Designing a nanobody against the ribosomal silencing factor RsfS

How can a small protein cover a patch of oily side chains while accommodating the charges around it? That is the problem at this site on RsfS from Butyrivibrio, where strands, helices and loops meet. Burying nonpolar surface is generally favorable, but burying a charge without a partner is costly. Every structure and outcome here comes from computation, and nothing has been measured.

Target sequence: MDKILNTIYNAIDDKKGGNTRILDISAITTISDYFIVTSGNNYNQVRAIADNVEEELLKKHGMRPERVEGYNNGEWILLDYIDYVIHVFDREQRLFYDIERIWSDGKEIEVK

Starting nanobody sequence: EVQLVESGGGLVQAGGSLRLSCVASGIRASLEFMAWYRQPPGNERDWVATIIGGSTNYADSVKGRFTVSRDNAKNTLYLQMNSLEPEDTATYYCWDPLFLIWGQGTLVTVSS

Predicted structure:
């Protein structure tokens, strides 16, 4: 596993992220390498996961996100690290099921 | 920033055809990982089709009538809709699940 991916996964796991999936999309597109999805049980956990991912990527790799969306909402947060695009959902959000459809429909795409 | 703009909606008689376009813009726009959704009047947004790399999938209600295609040179995703029925009346949206970008939608009205 890529060192950056390992940091992301461990940061998510440390905050008990659920339904964590990593999709390698580098063979499909040139705009990013990894599509990472995880969930929290509530708004506070969603923010805690996102905070820990940001902290660990900065601490261990000196990485800052190109863009962060949805942080103040807490229902769904996008952390855009260019080659690593990370989504943290409150699992009660309808959009979470839309993302699960993408995983289901893309079953022929390499999944780690 | 990625932006999506749908067009091609309008009024069409049952049995007719219509082609919707979704133009993606922005340096990080890609058509390799996209979906079409629709929102019938008074209803929730429903999945229509997904394209992921070379794979396409369709909702049962549109299989055989709708086809997704793309023109990468124009950064345009298409939805070809044939044998339209009044039940196909909806606002149609294209969706970029990687960056969670929705278009503003284009209205399709199918009259009997």
């Amino acid at each position: 596993m890529d060192k950056i991916l390992n940091t992301i996964y461990n940061a998510i796991d440390d905050k008990k992220g659920g339904n964590t999936r990593i999709l390698d999309i580098s063979a499909i597109t040139t705009i990013s390498d990894y599509f990472i999805v995880t969930s929290g049980n509530n708004y506070n956990q969603v923010r805690a996961i996102a905070d820990n991912v940001e902290e660990e990527l900065l601490k261990k790799h000196g990485m800052r996100p190109e863009r962060v969306e949805g942080y103040n909402n807490g229902e769904w947060i996008l952390l855009d690290y260019i080659d690593y695009v990370i989504h943290v959902f409150d699992r009660e959000q309808r959009l979470f099921y839309d993302i699960e459809r993408i995983w289901s429909d893309g079953k022929e795409i390499e999944v780690k | 920033e990625v932006q999506l703009v749908e067009s091609g909606g309008g009024l069409v008689q049952a049995g007719g055809s219509l082609r919707l376009s979704c133009v993606a813009s922005g340096i990080r726009a890609s058509l390799e990982f996209m979906a079409w959704y629709r929102q019938p009047p008074g209803n929730e947004r429903d999945w229509v089709a997904t394209i992921i790399g070379g794979s396409t999938n369709y909702a049962d209600s549109v299989k055989g009538r709708f086809t997704v295609s793309r023109d990468n040179a124009k950064n345009t995703l298409y939805l070809q809709m044939n044998s339209l029925e009044p039940e196909d009346t909806a606002t149609y949206y294209c969706w970029d699940p990687l960056f969670l970008i929705w278009g503003q939608g284009t209205l399709v009205t199918v009259s009997s």

Numbering runs sequentially along each chain, without an antibody scheme. Changes are always in the binder, and each variant is compared with the working design, the best so far.

At first, binder I52 in CDR2 rests on target I102 and D105, and binder L100 in CDR3 on target W76 and H87. What follows from I to R at position 52 and L to I at position 100?

Prediction: Computed binding goes up, and this becomes the working design. R52 lies against target I28 and D105, while I100 adds target F89, L95 and I99 to its contacts. A positive charge near an aspartate and fuller nonpolar packing could both help.

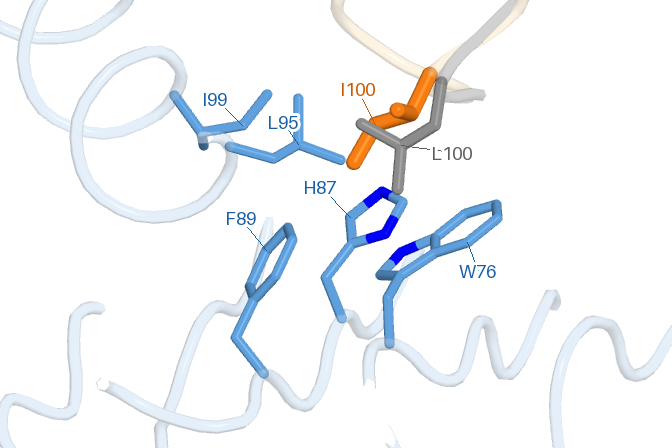
L to I at position 100 beside target W76, H87, F89, L95 and I99, with the old side chain gray, the new one orange and the target blue. The close-ups each come from a single predicted structure, whose polar contacts are dashed; the text follows the consensus of the predictions, so the two can differ.

Binder E32 in CDR1 hydrogen bonds to target T29 and the backbone of T30, while binder N57 in CDR2 has no lasting contact. How do E to Y at position 32 and N to S at position 57 fare?

Prediction: The variant ranks worse and is set aside. Y32 leans on target I28 and T29 and bonds to the I28 backbone, and S57 stays unengaged. The ring may be a poor trade for the threonine hydrogen bonds.

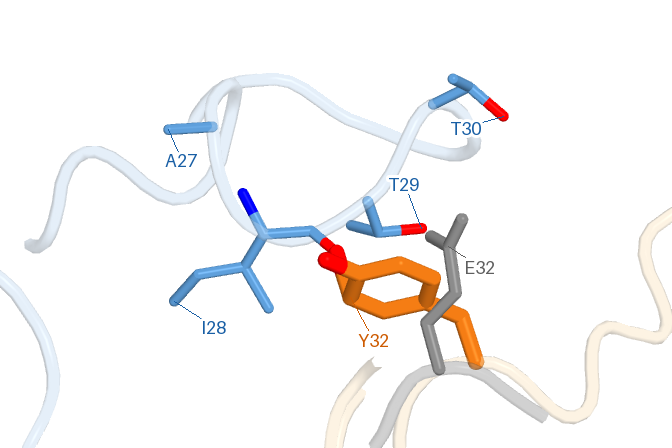
E to Y at position 32, with target I28, T29 and T30.

Binder F33 in CDR1 touches target I28, I102 and W103. Binder P97 in CDR3 sits against target W103 and bonds to it through its own backbone. What about F to W at position 33 with P to I at position 97?

Prediction: The pair is predicted to stabilize the complex, and both changes are kept. W33 spans target I25, I28, F35 and I102, and I97 meets I102. Broader coverage of this oily patch may outweigh the lost contacts with W103.

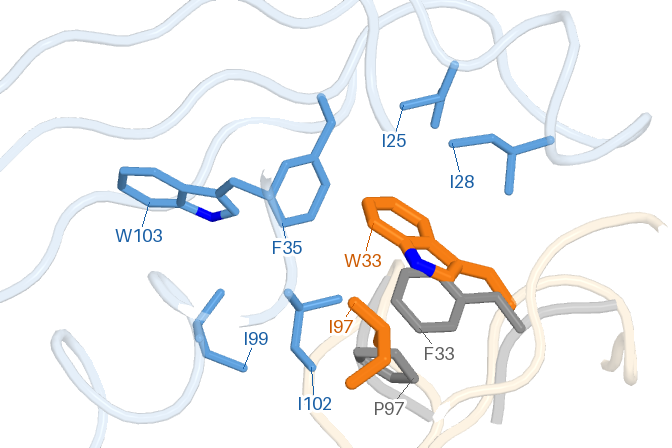
F to W at position 33 and P to I at position 97, with target I25, I28, F35, I102 and W103.

In CDR3, binder F99 covers target I31 and V85, and binder I100 sits among target W76, H87, F89, L95 and I99. What comes of F to G at position 99 and I to M at position 100?

Prediction: Predicted affinity falls sharply, and no reliable bound structure emerges. Glycine removes the ring and loosens the backbone, while flexible methionine may fit less snugly than isoleucine.

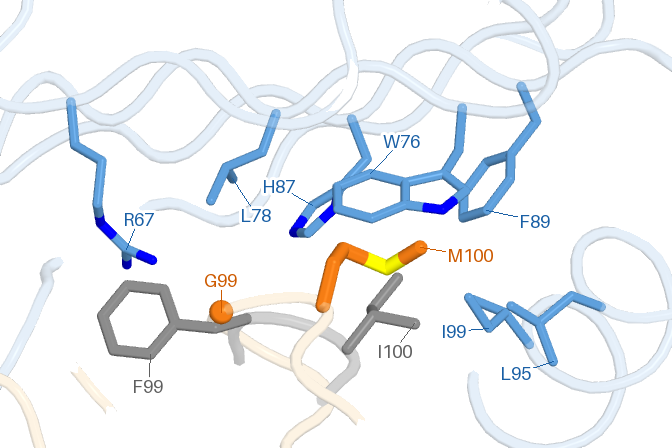
F to G at position 99 and I to M at position 100, with target W76, H87, F89 and L95.

Binder R28 in CDR1 forms a salt bridge with target D80 and hydrogen bonds to the backbones of target I31 and I82. Binder I97 touches target I102. Where do R to K at position 28 and I to Y at position 97 lead?

Prediction: The variant ranks far worse, with its placement uncertain. Lysine keeps the charge but lacks arginine's broad array of hydrogen bond donors, and tyrosine may crowd its site.

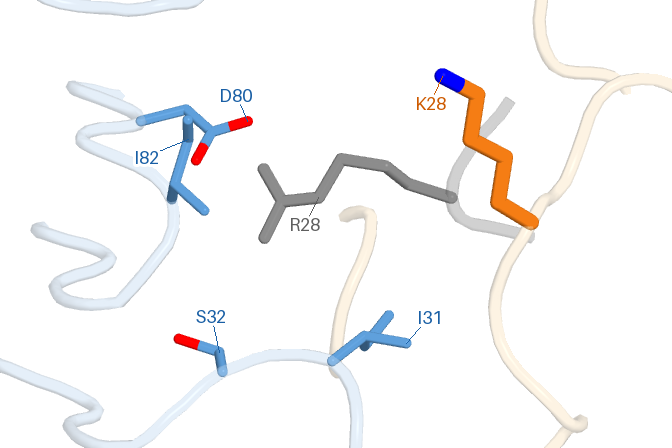
R to K at position 28, laid onto the earlier design's pose, with target I31, D80 and I82.

Binder R52 lies along target I28 and now forms a salt bridge with D105, while binder F99 rests on target I31 and V85. What is the effect of R to E at position 52 and F to Y at position 99?

Prediction: Computed binding drops steeply, leaving no trustworthy pose. Glutamate would put a negative charge near target D105, and tyrosine would bring a hydroxyl to a nonpolar contact.

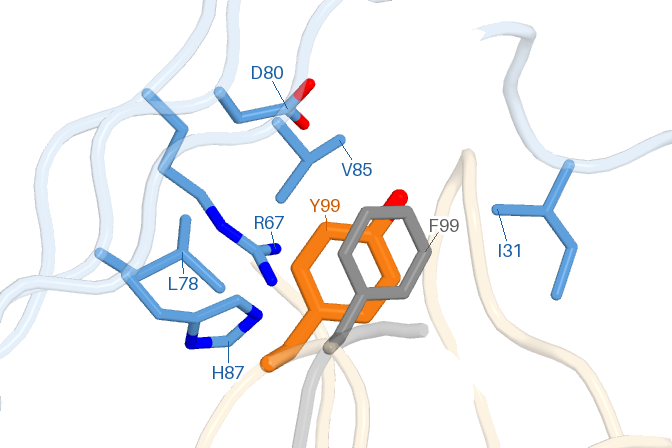
F to Y at position 99, with target I31, L78, D80 and V85.

Consider R to K at position 28 with F to L at position 99. The binder's arginine pairs with target D80, and its phenylalanine covers target I31 and V85. How do these chemically similar replacements compare?

Prediction: They are predicted to destabilize the complex greatly, and the binding geometry is unresolved. Matching charge and oiliness may not be enough where the flat shapes of arginine and phenylalanine matter.

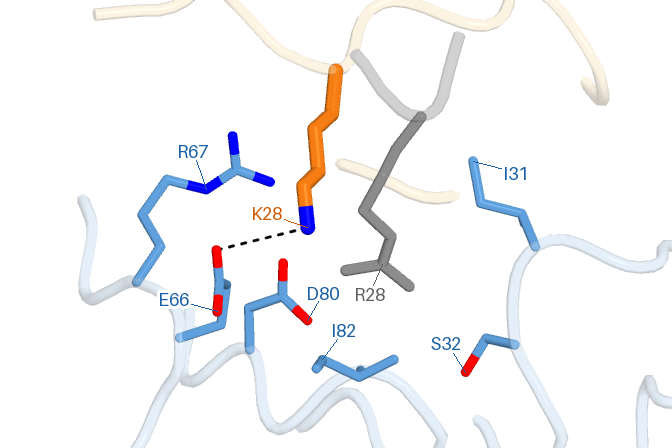
R to K at position 28, with target I31, D80 and I82.

Binder E32 hydrogen bonds to target T29 and T30, and binder I100 nestles by target W76, F89 and L95. What happens with E to P at position 32 and I to T at position 100?

Prediction: Predicted affinity falls a long way, without a dependable structure. Proline cannot make those side-chain bonds, and threonine, though branched like isoleucine, is smaller and more polar.

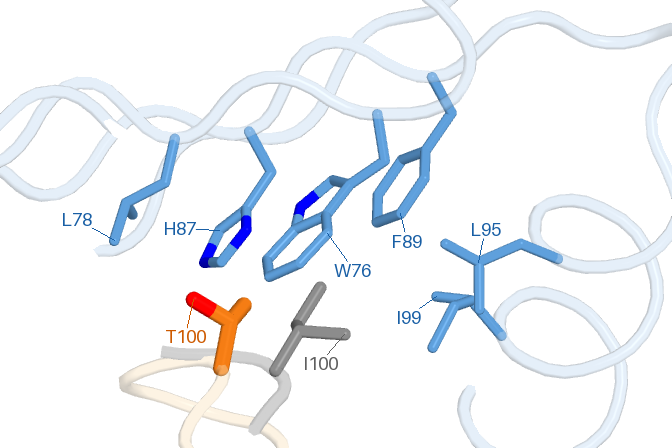
I to T at position 100, with target W76, F89, L95 and I99.

Binder G53 in CDR2 only grazes target I28, whereas binder I100 is well surrounded by mostly nonpolar target residues. What do G to L at position 53 and I to E at position 100 do?

Prediction: This ranks much worse, and the binder finds no convincing position. Burying glutamate there would probably be costly, and leucine may also strain a turn suited to glycine.

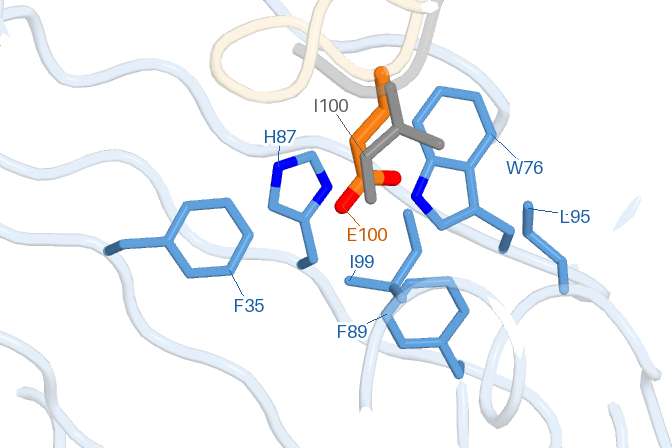
I to E at position 100, laid onto the earlier design's pose, with target W76, F89, L95 and I99.

Binder W33 covers target I25, I28, F35 and I102, and binder I100 reaches from target W76 to L95 and I99. What if W to F at position 33 and I to L at position 100 restore the starting residues?

Prediction: Computed binding goes down markedly. F33 loses target F35 and I102, though it gains T29 and W103. L100 keeps target W76, H87 and F89 but misses L95 and I99, and binder E32 loses its hydrogen bonds. Leucine and isoleucine are the same size, so the difference in their contacts suggests that branching matters.

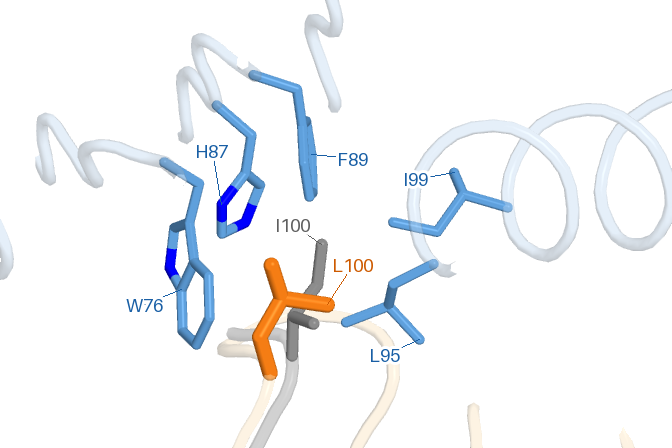
I to L at position 100, with target W76, H87, F89, L95 and I99.

Binder R28 pairs with target D80, while binder W33 lies on the oily patch around target F35. What results from exchanging them, R to W at position 28 and W to R at position 33?

Prediction: The exchange is predicted to destabilize the complex severely, and no clear pose remains. It likely forfeits the salt bridge while placing a charge among nonpolar groups.

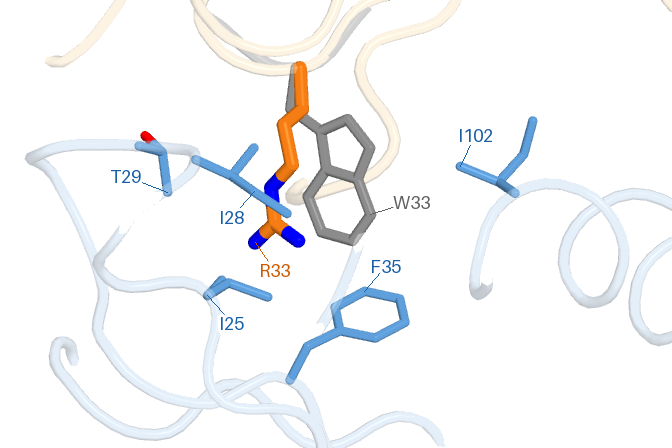
W to R at position 33, laid onto the earlier design's pose, with target I25, I28, F35 and I102.

Binder S30 in CDR1 and binder F99 both touch target I31, and F99 also meets V85. How does the complex respond to S to T at position 30 and F to L at position 99?

Prediction: The variant ranks far worse and cannot be placed reliably. L99 now appears in two unfavorable pairs, which suggests that the ring matters, though threonine may contribute.

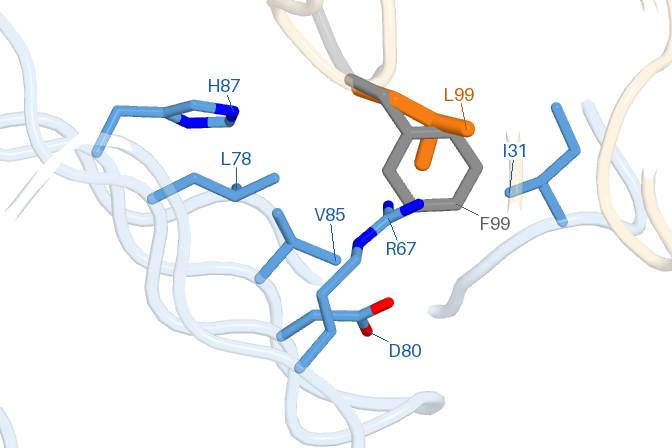
F to L at position 99, with target I31, L78 and V85.

Binder L98 in CDR3 contacts target I31, S32 and V85, and its backbone bonds to target H87. Binder R28 engages target D80. What follows from R to N at position 28 and L to K at position 98?

Prediction: Predicted affinity falls heavily, with the bound arrangement in doubt. Asparagine is short and cannot form a salt bridge, while lysine would carry a charge into largely oily surroundings.

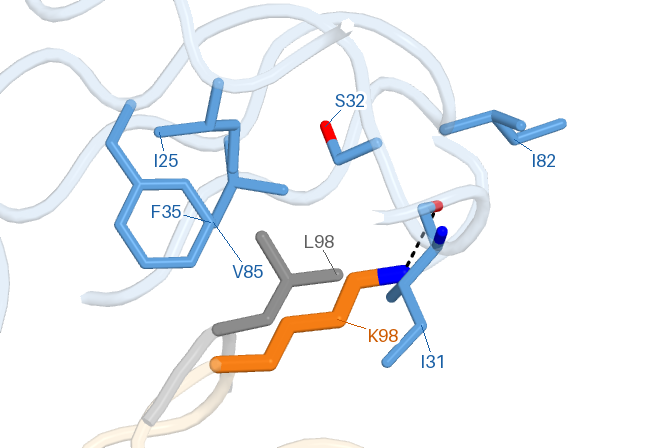
L to K at position 98, with target I25, I31, F35 and V85.

Binder S30 sits against target I31, and binder W33 against target I25, I28, F35 and I102. What is expected from S to Y at position 30 and W to N at position 33?

Prediction: Computed binding goes down substantially. Y30 still touches only target I31. N33 hydrogen bonds to target T29 and touches W103 but abandons the tryptophan's contacts, and the new bond probably cannot repay that lost packing.

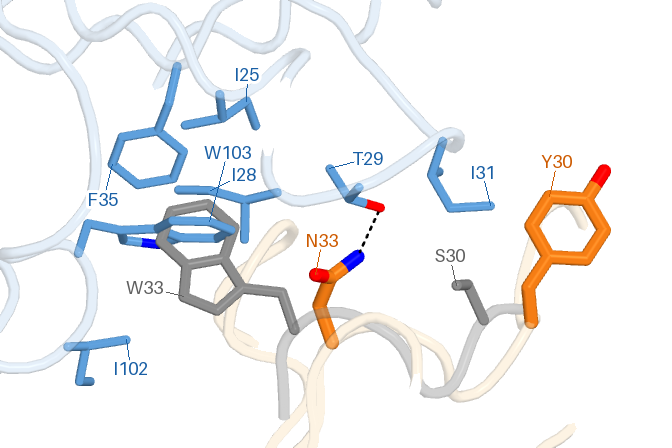
S to Y at position 30 and W to N at position 33, with target I28, T29, I31, F35 and W103.

Binder R28 bonds to target D80 and nearby backbone, and binder F99 shields target I31 and V85. How does R to W at position 28 with F to E at position 99 rank?

Prediction: It ranks far worse, yielding no credible pose. Tryptophan cannot balance the aspartate's charge, and glutamate is presumably a poor cover for nonpolar side chains.

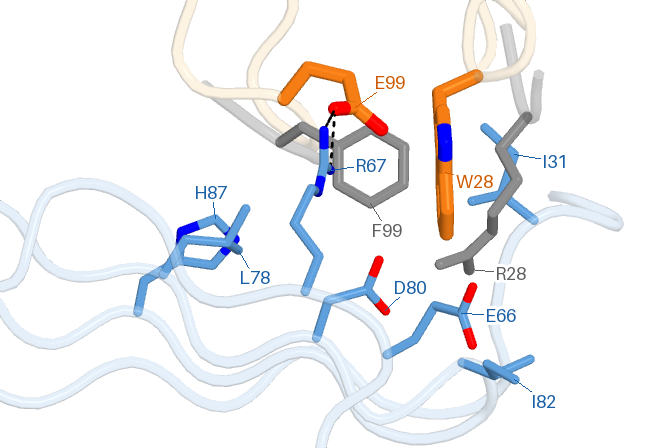
R to W at position 28 and F to E at position 99, with target I31, R67, D80 and I82.

Binder W33 reaches target I25, I28, F35 and I102, while binder L98 meets target I31, S32 and V85. What happens with W to A at position 33 and L to F at position 98?

Prediction: A large fall in predicted affinity comes with an unsettled structure. Alanine likely leaves a gap that a ring at position 98 cannot make up for.

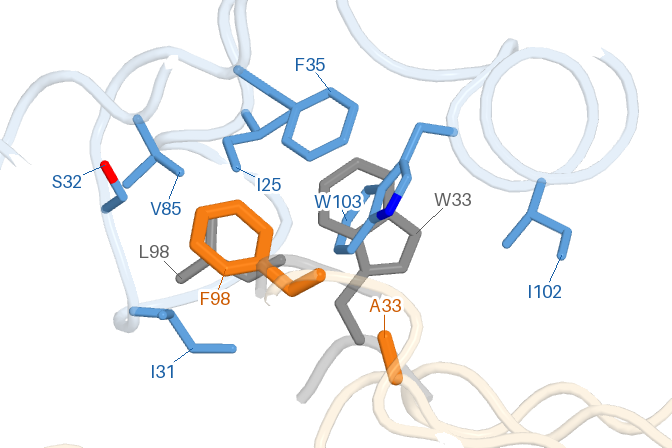
W to A at position 33 and L to F at position 98, with target I25, I31, F35 and I102.

Binder E32 bonds to target T29 and T30, and binder L98 lies on target I31, S32 and V85. What about E to D at position 32 and L to I at position 98?

Prediction: Computed binding goes up, and this becomes the working design. D32 keeps a hydrogen bond to target T29. I98 rests on target T29 and I31 and retains the backbone bond to H87. Elsewhere, binder W33 gains target W103, and binder R52 trades its salt bridge with target D105 for a bond to that residue's backbone. With losses as well as gains, the contacts do not clearly explain the result.

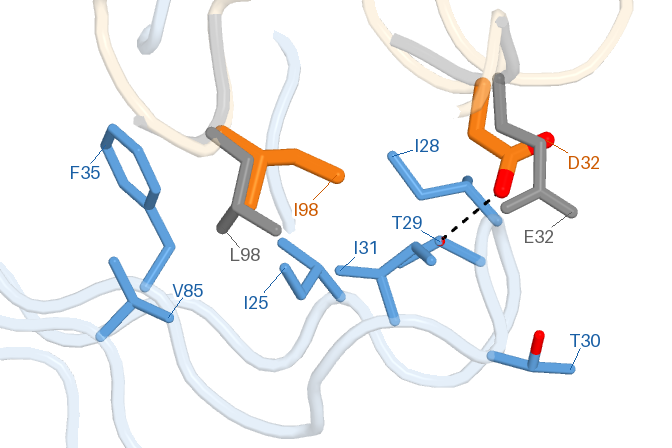
E to D at position 32 and L to I at position 98, with target T29, T30, I31 and V85.

In CDR1, binder A29 just brushes target I31, as binder A35 does target I102. What comes of A to L at position 29 and A to M at position 35?

Prediction: The variant ranks much worse and is dropped. L29 still hardly meets the target, and M35 settles on target I102 while binder W33 loses target W103. Crowding within the binder is possible, but these contacts leave so large a fall unexplained.

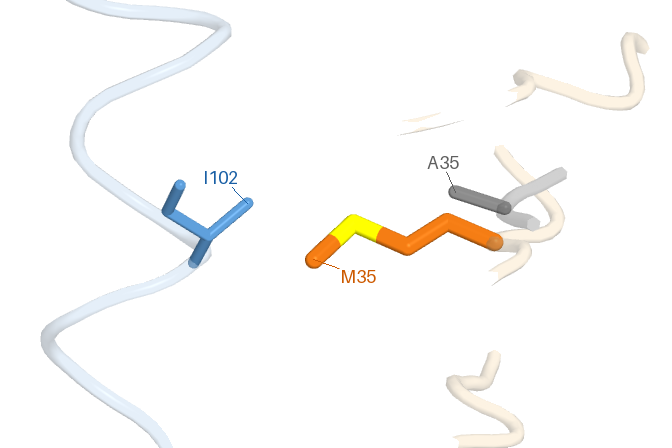
A to M at position 35, with target I102.

The best design overall carries D32, W33, R52, I97, I98 and I100. It ranks far better than the start, and its interface is predicted with confidence.

Final nanobody sequence: EVQLVESGGGLVQAGGSLRLSCVASGIRASLDWMAWYRQPPGNERDWVATIRGGSTNYADSVKGRFTVSRDNAKNTLYLQMNSLEPEDTATYYCWDIIFIIWGQGTLVTVSS

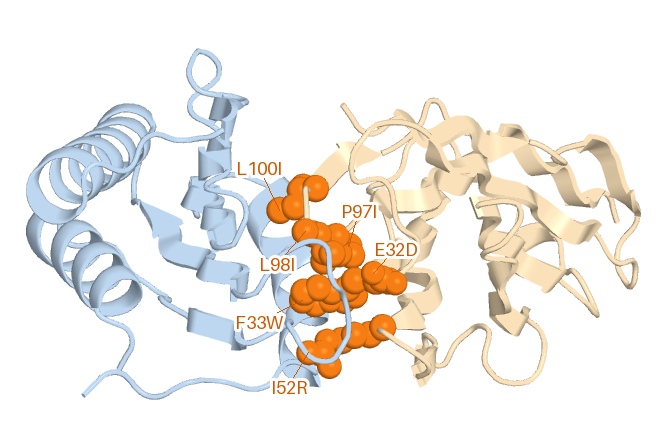
The final complex, with the target pale blue, the binder pale orange and side chains that differ from the start as orange spheres.

What does this target want from a binder? Because changes came in pairs, each preference is an inference. The predictions favor closely fitted nonpolar side chains at the center: tryptophan at binder position 33 over target I25, I28, F35, I102 and W103, and isoleucine at position 100 among target W76, H87, F89, L95 and I99. Between them, they favor binder I97 on target I102, binder I98 with its backbone bonded to target H87, and binder F99 on target I31 and V85.

At the rim, they favor arginine at binder position 28 for target D80 and nearby backbone, arginine at 52 beside target D105, and a small acidic residue at 32 for target T29. The binder's unchanged framework adds salt bridges from E44 to target R94 and from R45 to target D98. The predictions argue against charged or polar groups on the oily patches, a smaller residue at binder position 33, replacing binder R28 or F99, and enlarging binder A29 and A35 together.